# Nanobody edits at the surface of a tRNA-modifying enzyme

The starting design was a 119-residue nanobody set against a helical face of S-adenosylmethionine:tRNA-ribosyltransferase-isomerase from Rhodanobacteraceae. Binding effects and structures described here came from computation, not experiment.

Target sequence: MIRRADPPRQIPVFMVQLPDDELSDTIRACVLQMLGARGTGTTIDIHDAARSVALRIGCDWRDLMRPLRTVATTMIEAGILDATQGEAAVDIRHARGPVRLRLREAAPAWPD

Starting binder sequence: QVQLVESGGGLVQAGGSLRLSCAASGSTSGILVYGWYRQAPGKQRELVATITSLGDLNYADSVKGRFTISRDNAKNTVYLQMNSLKPEDTAVYYCRHFVEYRRKVYWYWGQGTQVTVSS

Predicted complex (target, then binder):
């Protein structure tokens, strides 16, 4: 028995019902905030990203894995992110095992 | 376009305090992460503190408990309160914000403000 503002609670299998566009925007913003708050070249685990979104919207993080992979793929195709395993960039659509996300170094303006 | 203007740097004795300010102007609705970085002579630029648009905080271990980042949403201004300053805090402090605008992402930097902590 669990909810959002209170101490940890069990969230039932029922997923919070958000419009697809709103869910995608929430995932995108959360991923960007997690990466933007870290040092240059850092990565985040895709499961940790799902857990962070799940805490924010009040659902089971496992139900967010498919939407998260879809949003991450879109961001990778737009040149915003890379997916990695270890030091190597990978194709998230075909990668097996743990996947990490990072901001793509060449996309934004970066004054030195 | 986002423009960042820093203020509040200066010379201070060890154990003292300073408050840095960073005013943001332009297309500020897309700011996702507000941040302070610093660069000491001969060292790489390092993250000091960040606050997200949702209020999530992050601090470098070397400043935890001494520095506080905060925002004034109405003024689009972020602050760094620096207490219990040490000579090793001597650096140029940079405001840096991470922005999303029309599905693209940008980093914006201020010009930097010098903080010098004397023994």

Positions are numbered sequentially along each chain, not by an antibody scheme. Binder L32 and V33 in CDR1 lay on the target helix spanning L32 to A37, while CDR2 reached target Q33, A37 and R56. In CDR3, F98, V105 and W107 covered a nonpolar patch formed by target L32, G36, I80 and L103, and R103 paired with target D25. Each mutant was compared with the parent, the best design up to that point.

## The charged edge and the target's C-terminal loop

The first mutant changed E to D at position 100, where the glutamate had rested on target L32. The interface was predicted to be more stable, and this mutant became the parent. D100 kept that contact and formed a salt bridge with target R28, while binder T50 gained a hydrogen bond to the backbone of target A37. The shorter side chain probably placed its charge more favorably beside the arginine.

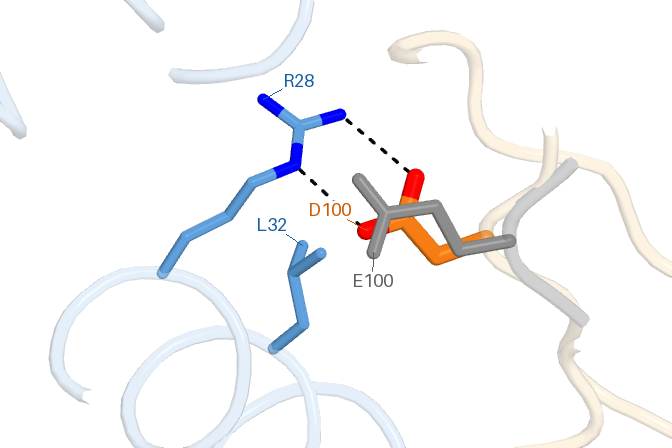
E to D at position 100 beside target R28 and L32, with the old side chain gray, the new one orange and target residues blue. Each close-up shows one of several predicted models, with close polar atoms joined by dashes; the discussion ignores those that don't recur across predictions.

The next mutant combined S to H at position 27 with Y to W at position 106. S27 had made no lasting contact, and Y106 had touched target P111. Predicted affinity fell sharply. H27 reached target W110, and W106 lay along target P108 to P111 with hydrogen bonds to their backbone, but binder R103 lost its salt bridge to target D25. The added loop contacts may have come at the expense of the helical site.

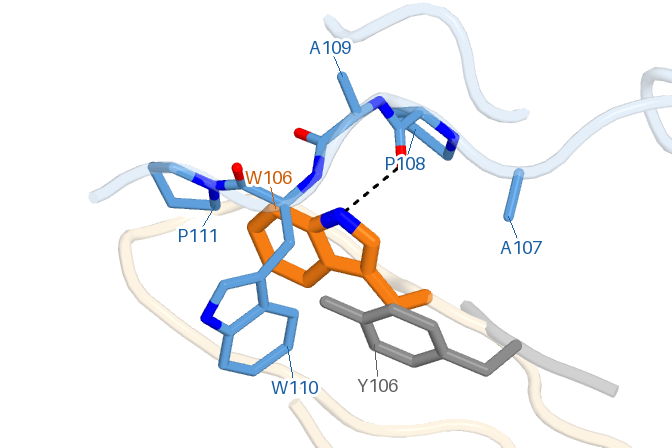
Y to W at position 106, with target A107 to P111.

T to L at position 50 was paired with Y to I at position 108. T50 had hydrogen-bonded to target A37, and Y108 had leaned on target A109 and W110. This mutant was predicted to bind far worse. L50 touched target Q33, G36 and A37, and I108 retained W110, but the binder shifted and its V33 left target Q33 and G36. Leucine lacks threonine's hydroxyl, and its bulk may have displaced CDR1.

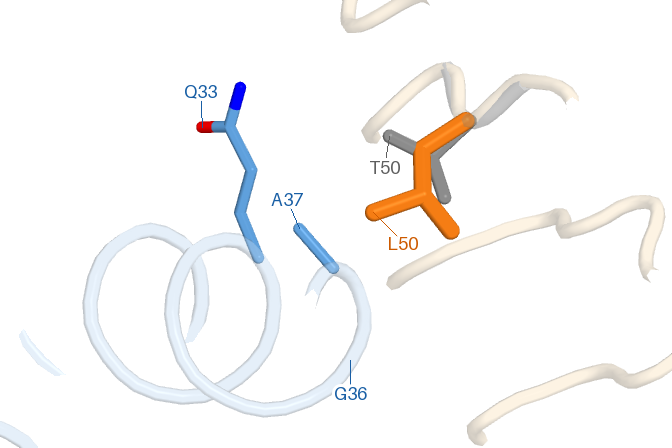
T to L at position 50 near target Q33, G36 and A37, with the parent overlaid on the mutant's pose.

## CDR2 and the central helix

Another mutant carried L to D at position 54 and Y to L at position 108. L54 had lain against target Q33 and R56, and Y108 against target A109 and W110. Predicted engagement was enhanced, and both edits were carried forward. D54 formed a salt bridge with target R56. L108 made no stable contact, but framework Y37, R45 and Y94 now met target W110. Either the charge pair or the repacking could have supplied the gain.

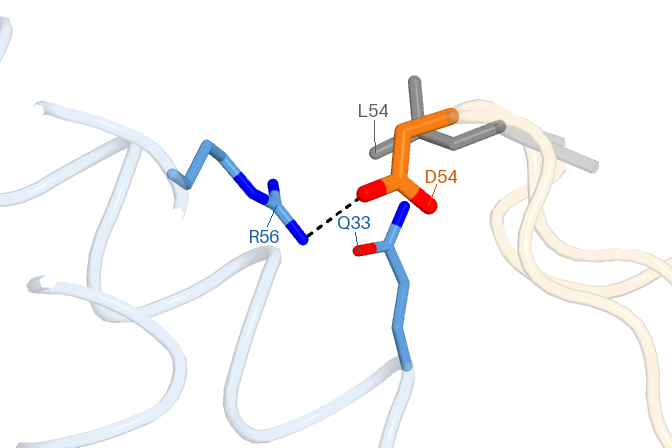
L to D at position 54, with target Q33 and R56.

T to Y at position 52 accompanied R to L at position 96. T52 had touched target Q33, while R96 had contacted target W110 and hydrogen-bonded to the backbone of A109. The modelled interface was far less stable, and the binder could not be placed reliably. Tyrosine may have been too large beside the helix, although the edits were not separated.

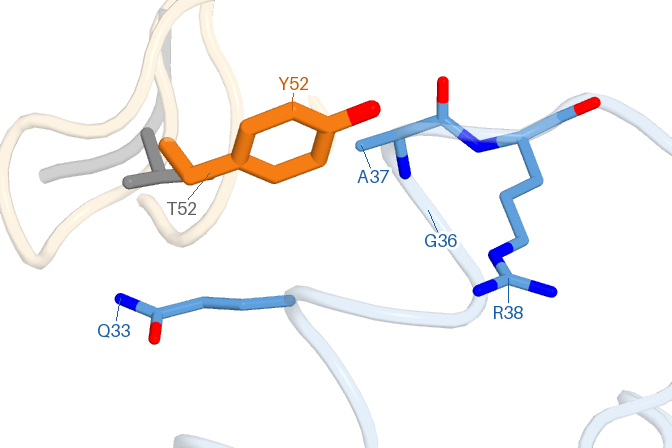
T to Y at position 52 near target Q33 and G36 to R38, overlaid on the parent's pose.

D to F at position 54 was tested with F to W at position 98. D54 had paired with target R56, and F98 had covered target L32, G36 and L103. Computed affinity dropped steeply. W98 kept those neighbors, reached target A107 and hydrogen-bonded to the backbone of target L32, whereas F54 merely rested against R56. The lost salt bridge was a plausible cause, but the larger ring may also have fitted poorly.

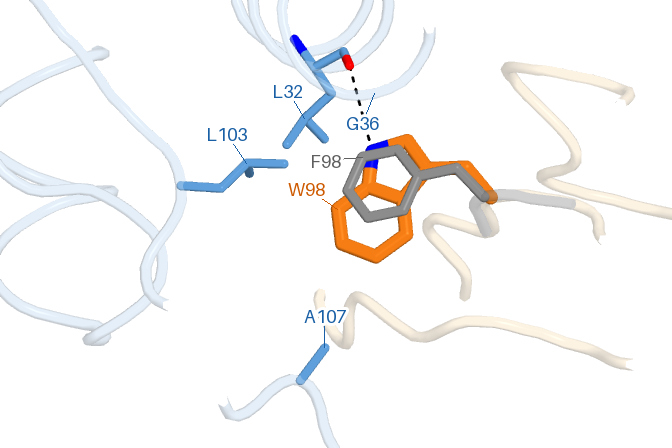
F to W at position 98, with target L32, G36, L103 and A107.

## CDR1 and the nonpolar patch

L to S at position 32 came with R to W at position 103. Binder L32 had touched target A29, L32 and Q33, and R103 had paired with target D25 while lying against R28. The mutant was expected to bind much worse. No dependable pose emerged, perhaps because a hydrophobic contact and a charge pair were removed together.

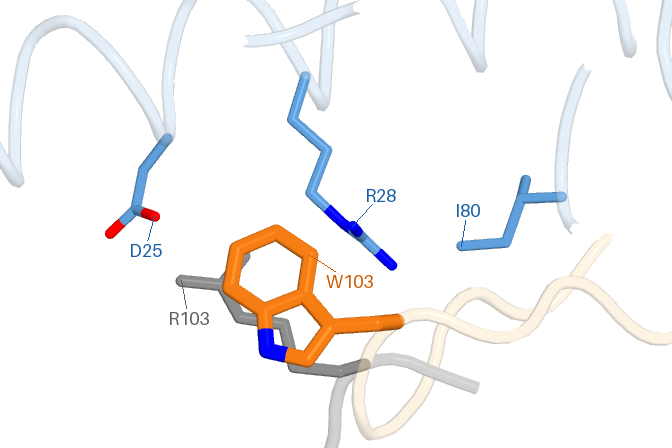
R to W at position 103 near target D25, R28 and I80, overlaid on the parent's pose.

The following mutant changed V to W at position 33 and S to L at position 53. V33 had sat against target Q33, G36 and A37, and S53 had hydrogen-bonded to target Q33. Predicted engagement was severely impaired, with no convincing placement of the binder. Tryptophan probably needed more room than the helix allowed, and leucine could not replace the serine's hydrogen bond.

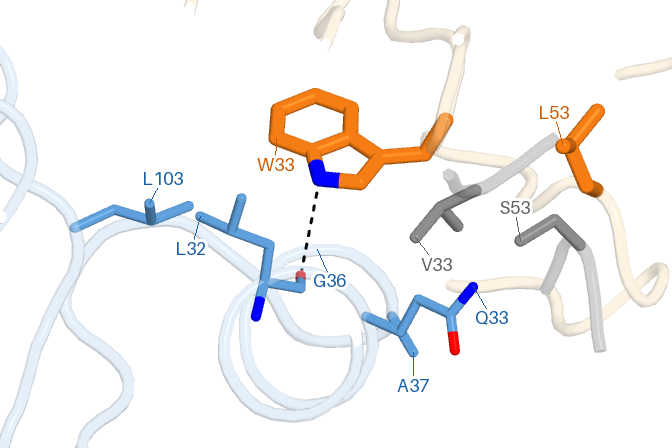
V to W at position 33 and S to L at position 53, with target L32, Q33, G36, A37 and L103.

V to L at position 33 was combined with F to Y at position 98. Both original residues had contacted target G36, from the Q33 and L103 sides respectively. The interface was predicted to be much less stable, and its geometry was uncertain. Glycine lets a partner approach the helix closely, so even an extra methylene or hydroxyl may have been hard to accommodate.

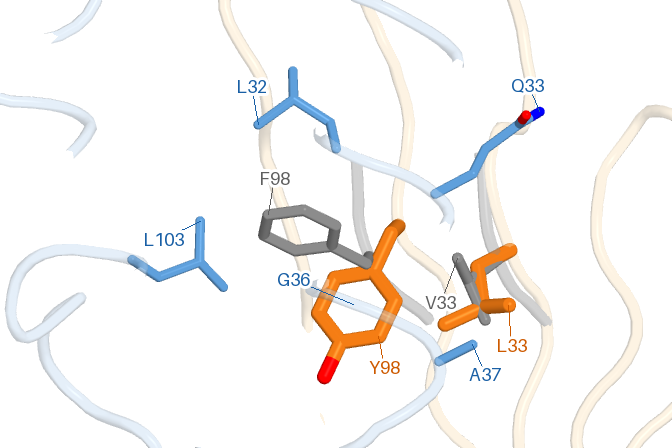
V to L at position 33 and F to Y at position 98 around target L32, G36 and L103, overlaid on the parent's pose.

R to Y at position 96 was joined by F to H at position 98. R96 had engaged target A109 and W110, and F98 the nonpolar patch. Modelled affinity fell substantially. Y96 hydrogen-bonded to the backbone of target G36, and H98 to that of target L32 while keeping the phenylalanine's neighbors. These bonds may not have repaid the cost of burying polar groups.

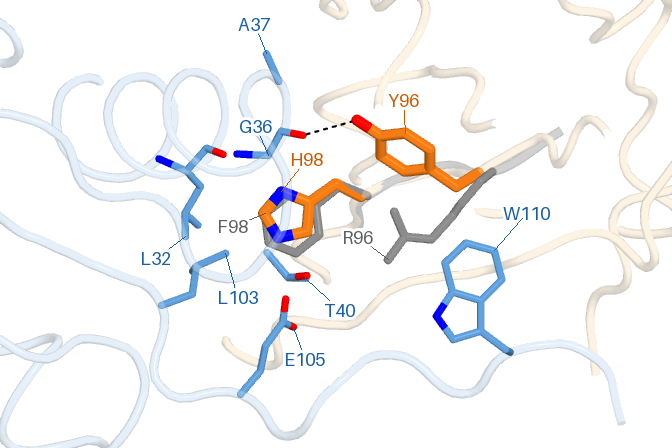
F to H at position 98 and R to Y at position 96, with target residues including L32, G36, L103 and W110.

## The rim and the loops around it

N to I at position 58 was paired with R to S at position 96. N58 had only grazed target A37, while R96 had held the target loop at A109 and W110. This mutant was predicted to bind better and became the parent. I58 packed against target A37 and R38, and binder W107 gained target T40. S96 made no persistent contact, and binder Y37 left target W110. Better packing at the helix end plausibly outweighed the lost loop contacts, though neither edit was tested alone.

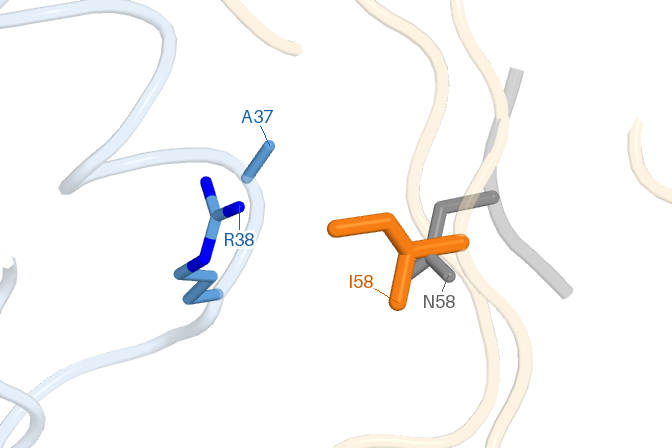
N to I at position 58, with target A37 and R38.

D to E at position 54 came with F to V at position 98, altering the partners of target R56 and of the nonpolar patch. Computed engagement was greatly impaired. The binder moved, E54 only brushed target T26, and V98 retained just target L32. Valine probably underfilled the patch, and keeping a negative charge at position 54 did not preserve its salt bridge.

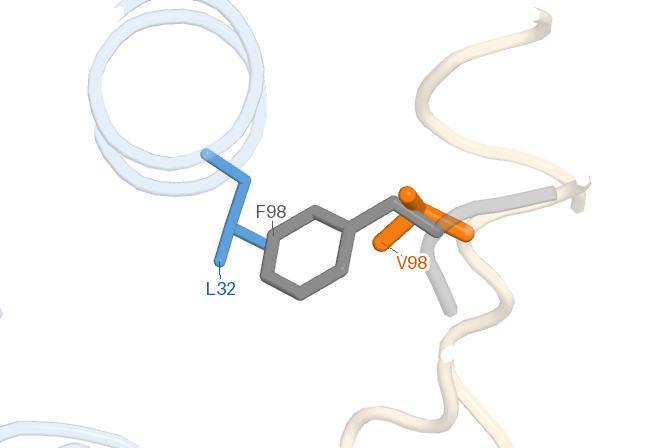
F to V at position 98 beside target L32, with the parent overlaid on the mutant's pose.

D to E at position 100 was combined with R to Y at position 103. The old residues had formed salt bridges with target R28 and D25, respectively. The predicted interface was less stable. E100 still paired with R28, and Y103 made a backbone hydrogen bond with it, but the D25 bridge disappeared. That loss likely contributed, as may the return to glutamate.

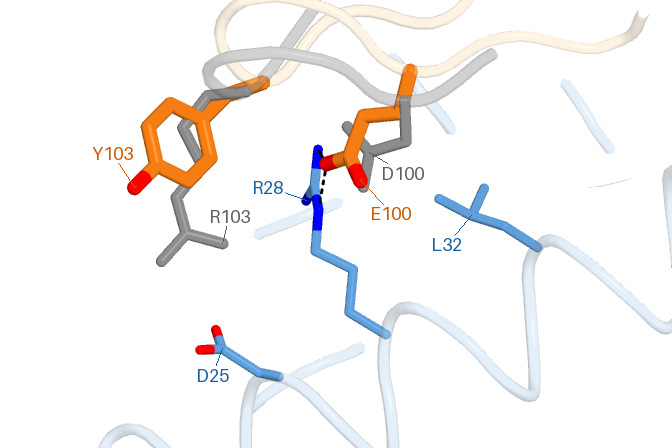
R to Y at position 103 and D to E at position 100, with target D25, R28 and L32.

## CDR1 against the helix

L to Y at position 32 accompanied V to M at position 33. Together the old residues had covered target L32, Q33, G36 and A37. Predicted affinity declined sharply, and no reliable pose was found. The larger side chains may have crowded the helix.

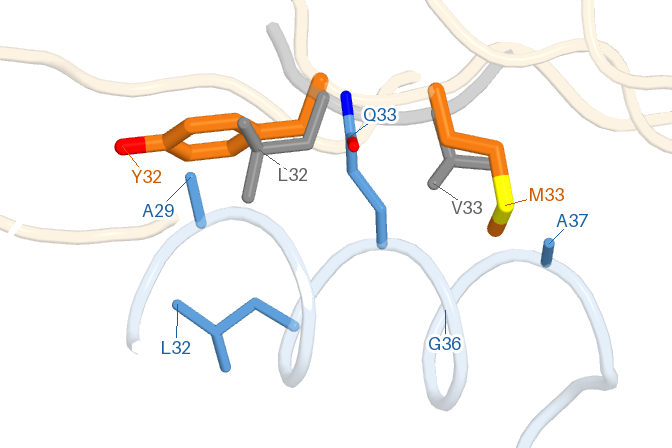
L to Y at position 32 and V to M at position 33 near target A29, L32, Q33, G36 and A37, overlaid on the parent's pose.

L to R at position 32 was tested with I to K at position 58. The leucine had touched target L32 and Q33, and the isoleucine target A37 and R38. The mutant was predicted to bind far worse. In a shifted pose, R32 met only target A29, and K58 scarcely reached A37. Positive charges probably suited neither the nonpolar contacts nor the arginine-rich surroundings.

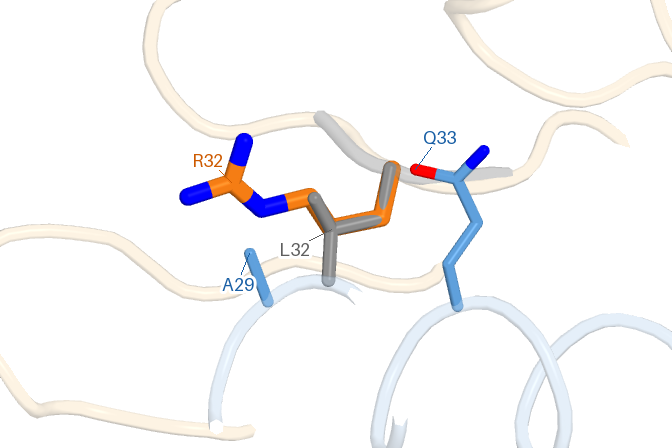
L to R at position 32 near target A29 and Q33, with the parent overlaid on the mutant's pose.

V to D at position 33 came with S to P at position 53. V33 had packed against the helix, and S53 had hydrogen-bonded to target Q33. Expected engagement was strongly impaired, and the binder's position was unresolved. Aspartate would likely bury a charge, while proline removed a hydroxyl and may have distorted CDR2.

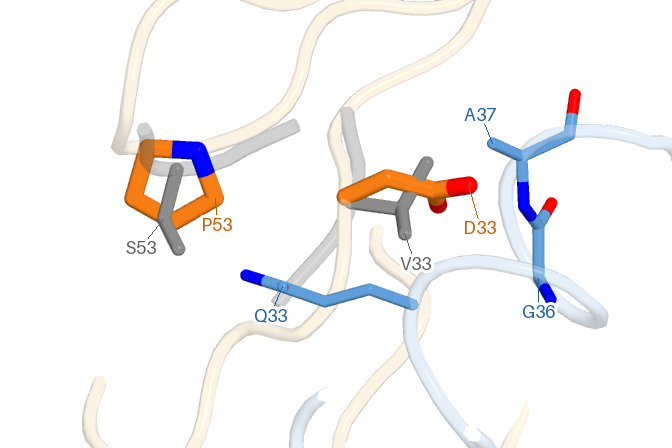
V to D at position 33 and S to P at position 53 near target Q33, G36 and A37, overlaid on the parent's pose.

## The interface as a whole

The best design carried D54, I58, S96, D100 and L108. It had a confidently modelled interface and was predicted to bind far better than the starting design.

Final binder sequence: QVQLVESGGGLVQAGGSLRLSCAASGSTSGILVYGWYRQAPGKQRELVATITSDGDLIYADSVKGRFTISRDNAKNTVYLQMNSLKPEDTAVYYCSHFVDYRRKVYWLWGQGTQVTVSS

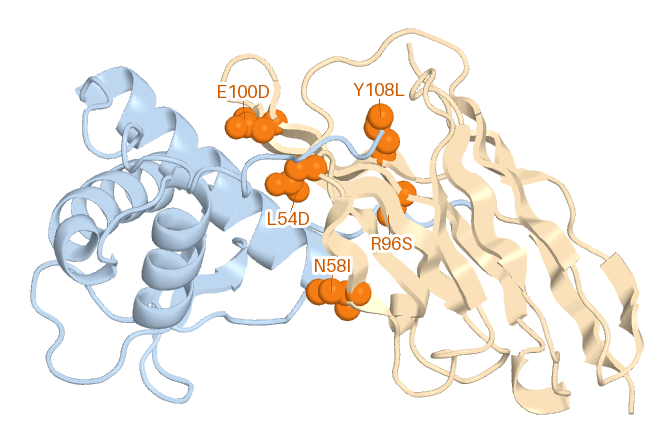
The final complex, with the target pale blue, the binder pale orange and side chains that differ from the start shown as orange spheres.

The predictions favored a close-fitting nonpolar center on the target helix: binder L32, V33 and F98, flanked by V105 and W107, with I58 against target A37 and R38. Small hydroxyl-bearing residues suited positions 50, 52 and 53 along target Q33 and A37. At the edges, they favored binder D54 opposite target R56, D100 opposite target R28, and R103 opposite target D25. Side chains at positions 96 and 108 did not need to hold the target's C-terminal loop.

Only D100 was isolated, so the other preferences remained inferences from paired edits. With that limit, the predictions argued against enlarging or charging positions 32 and 33, replacing F98, adding bulk at positions 50, 52 and 53, or giving up a salt bridge for extra contacts elsewhere.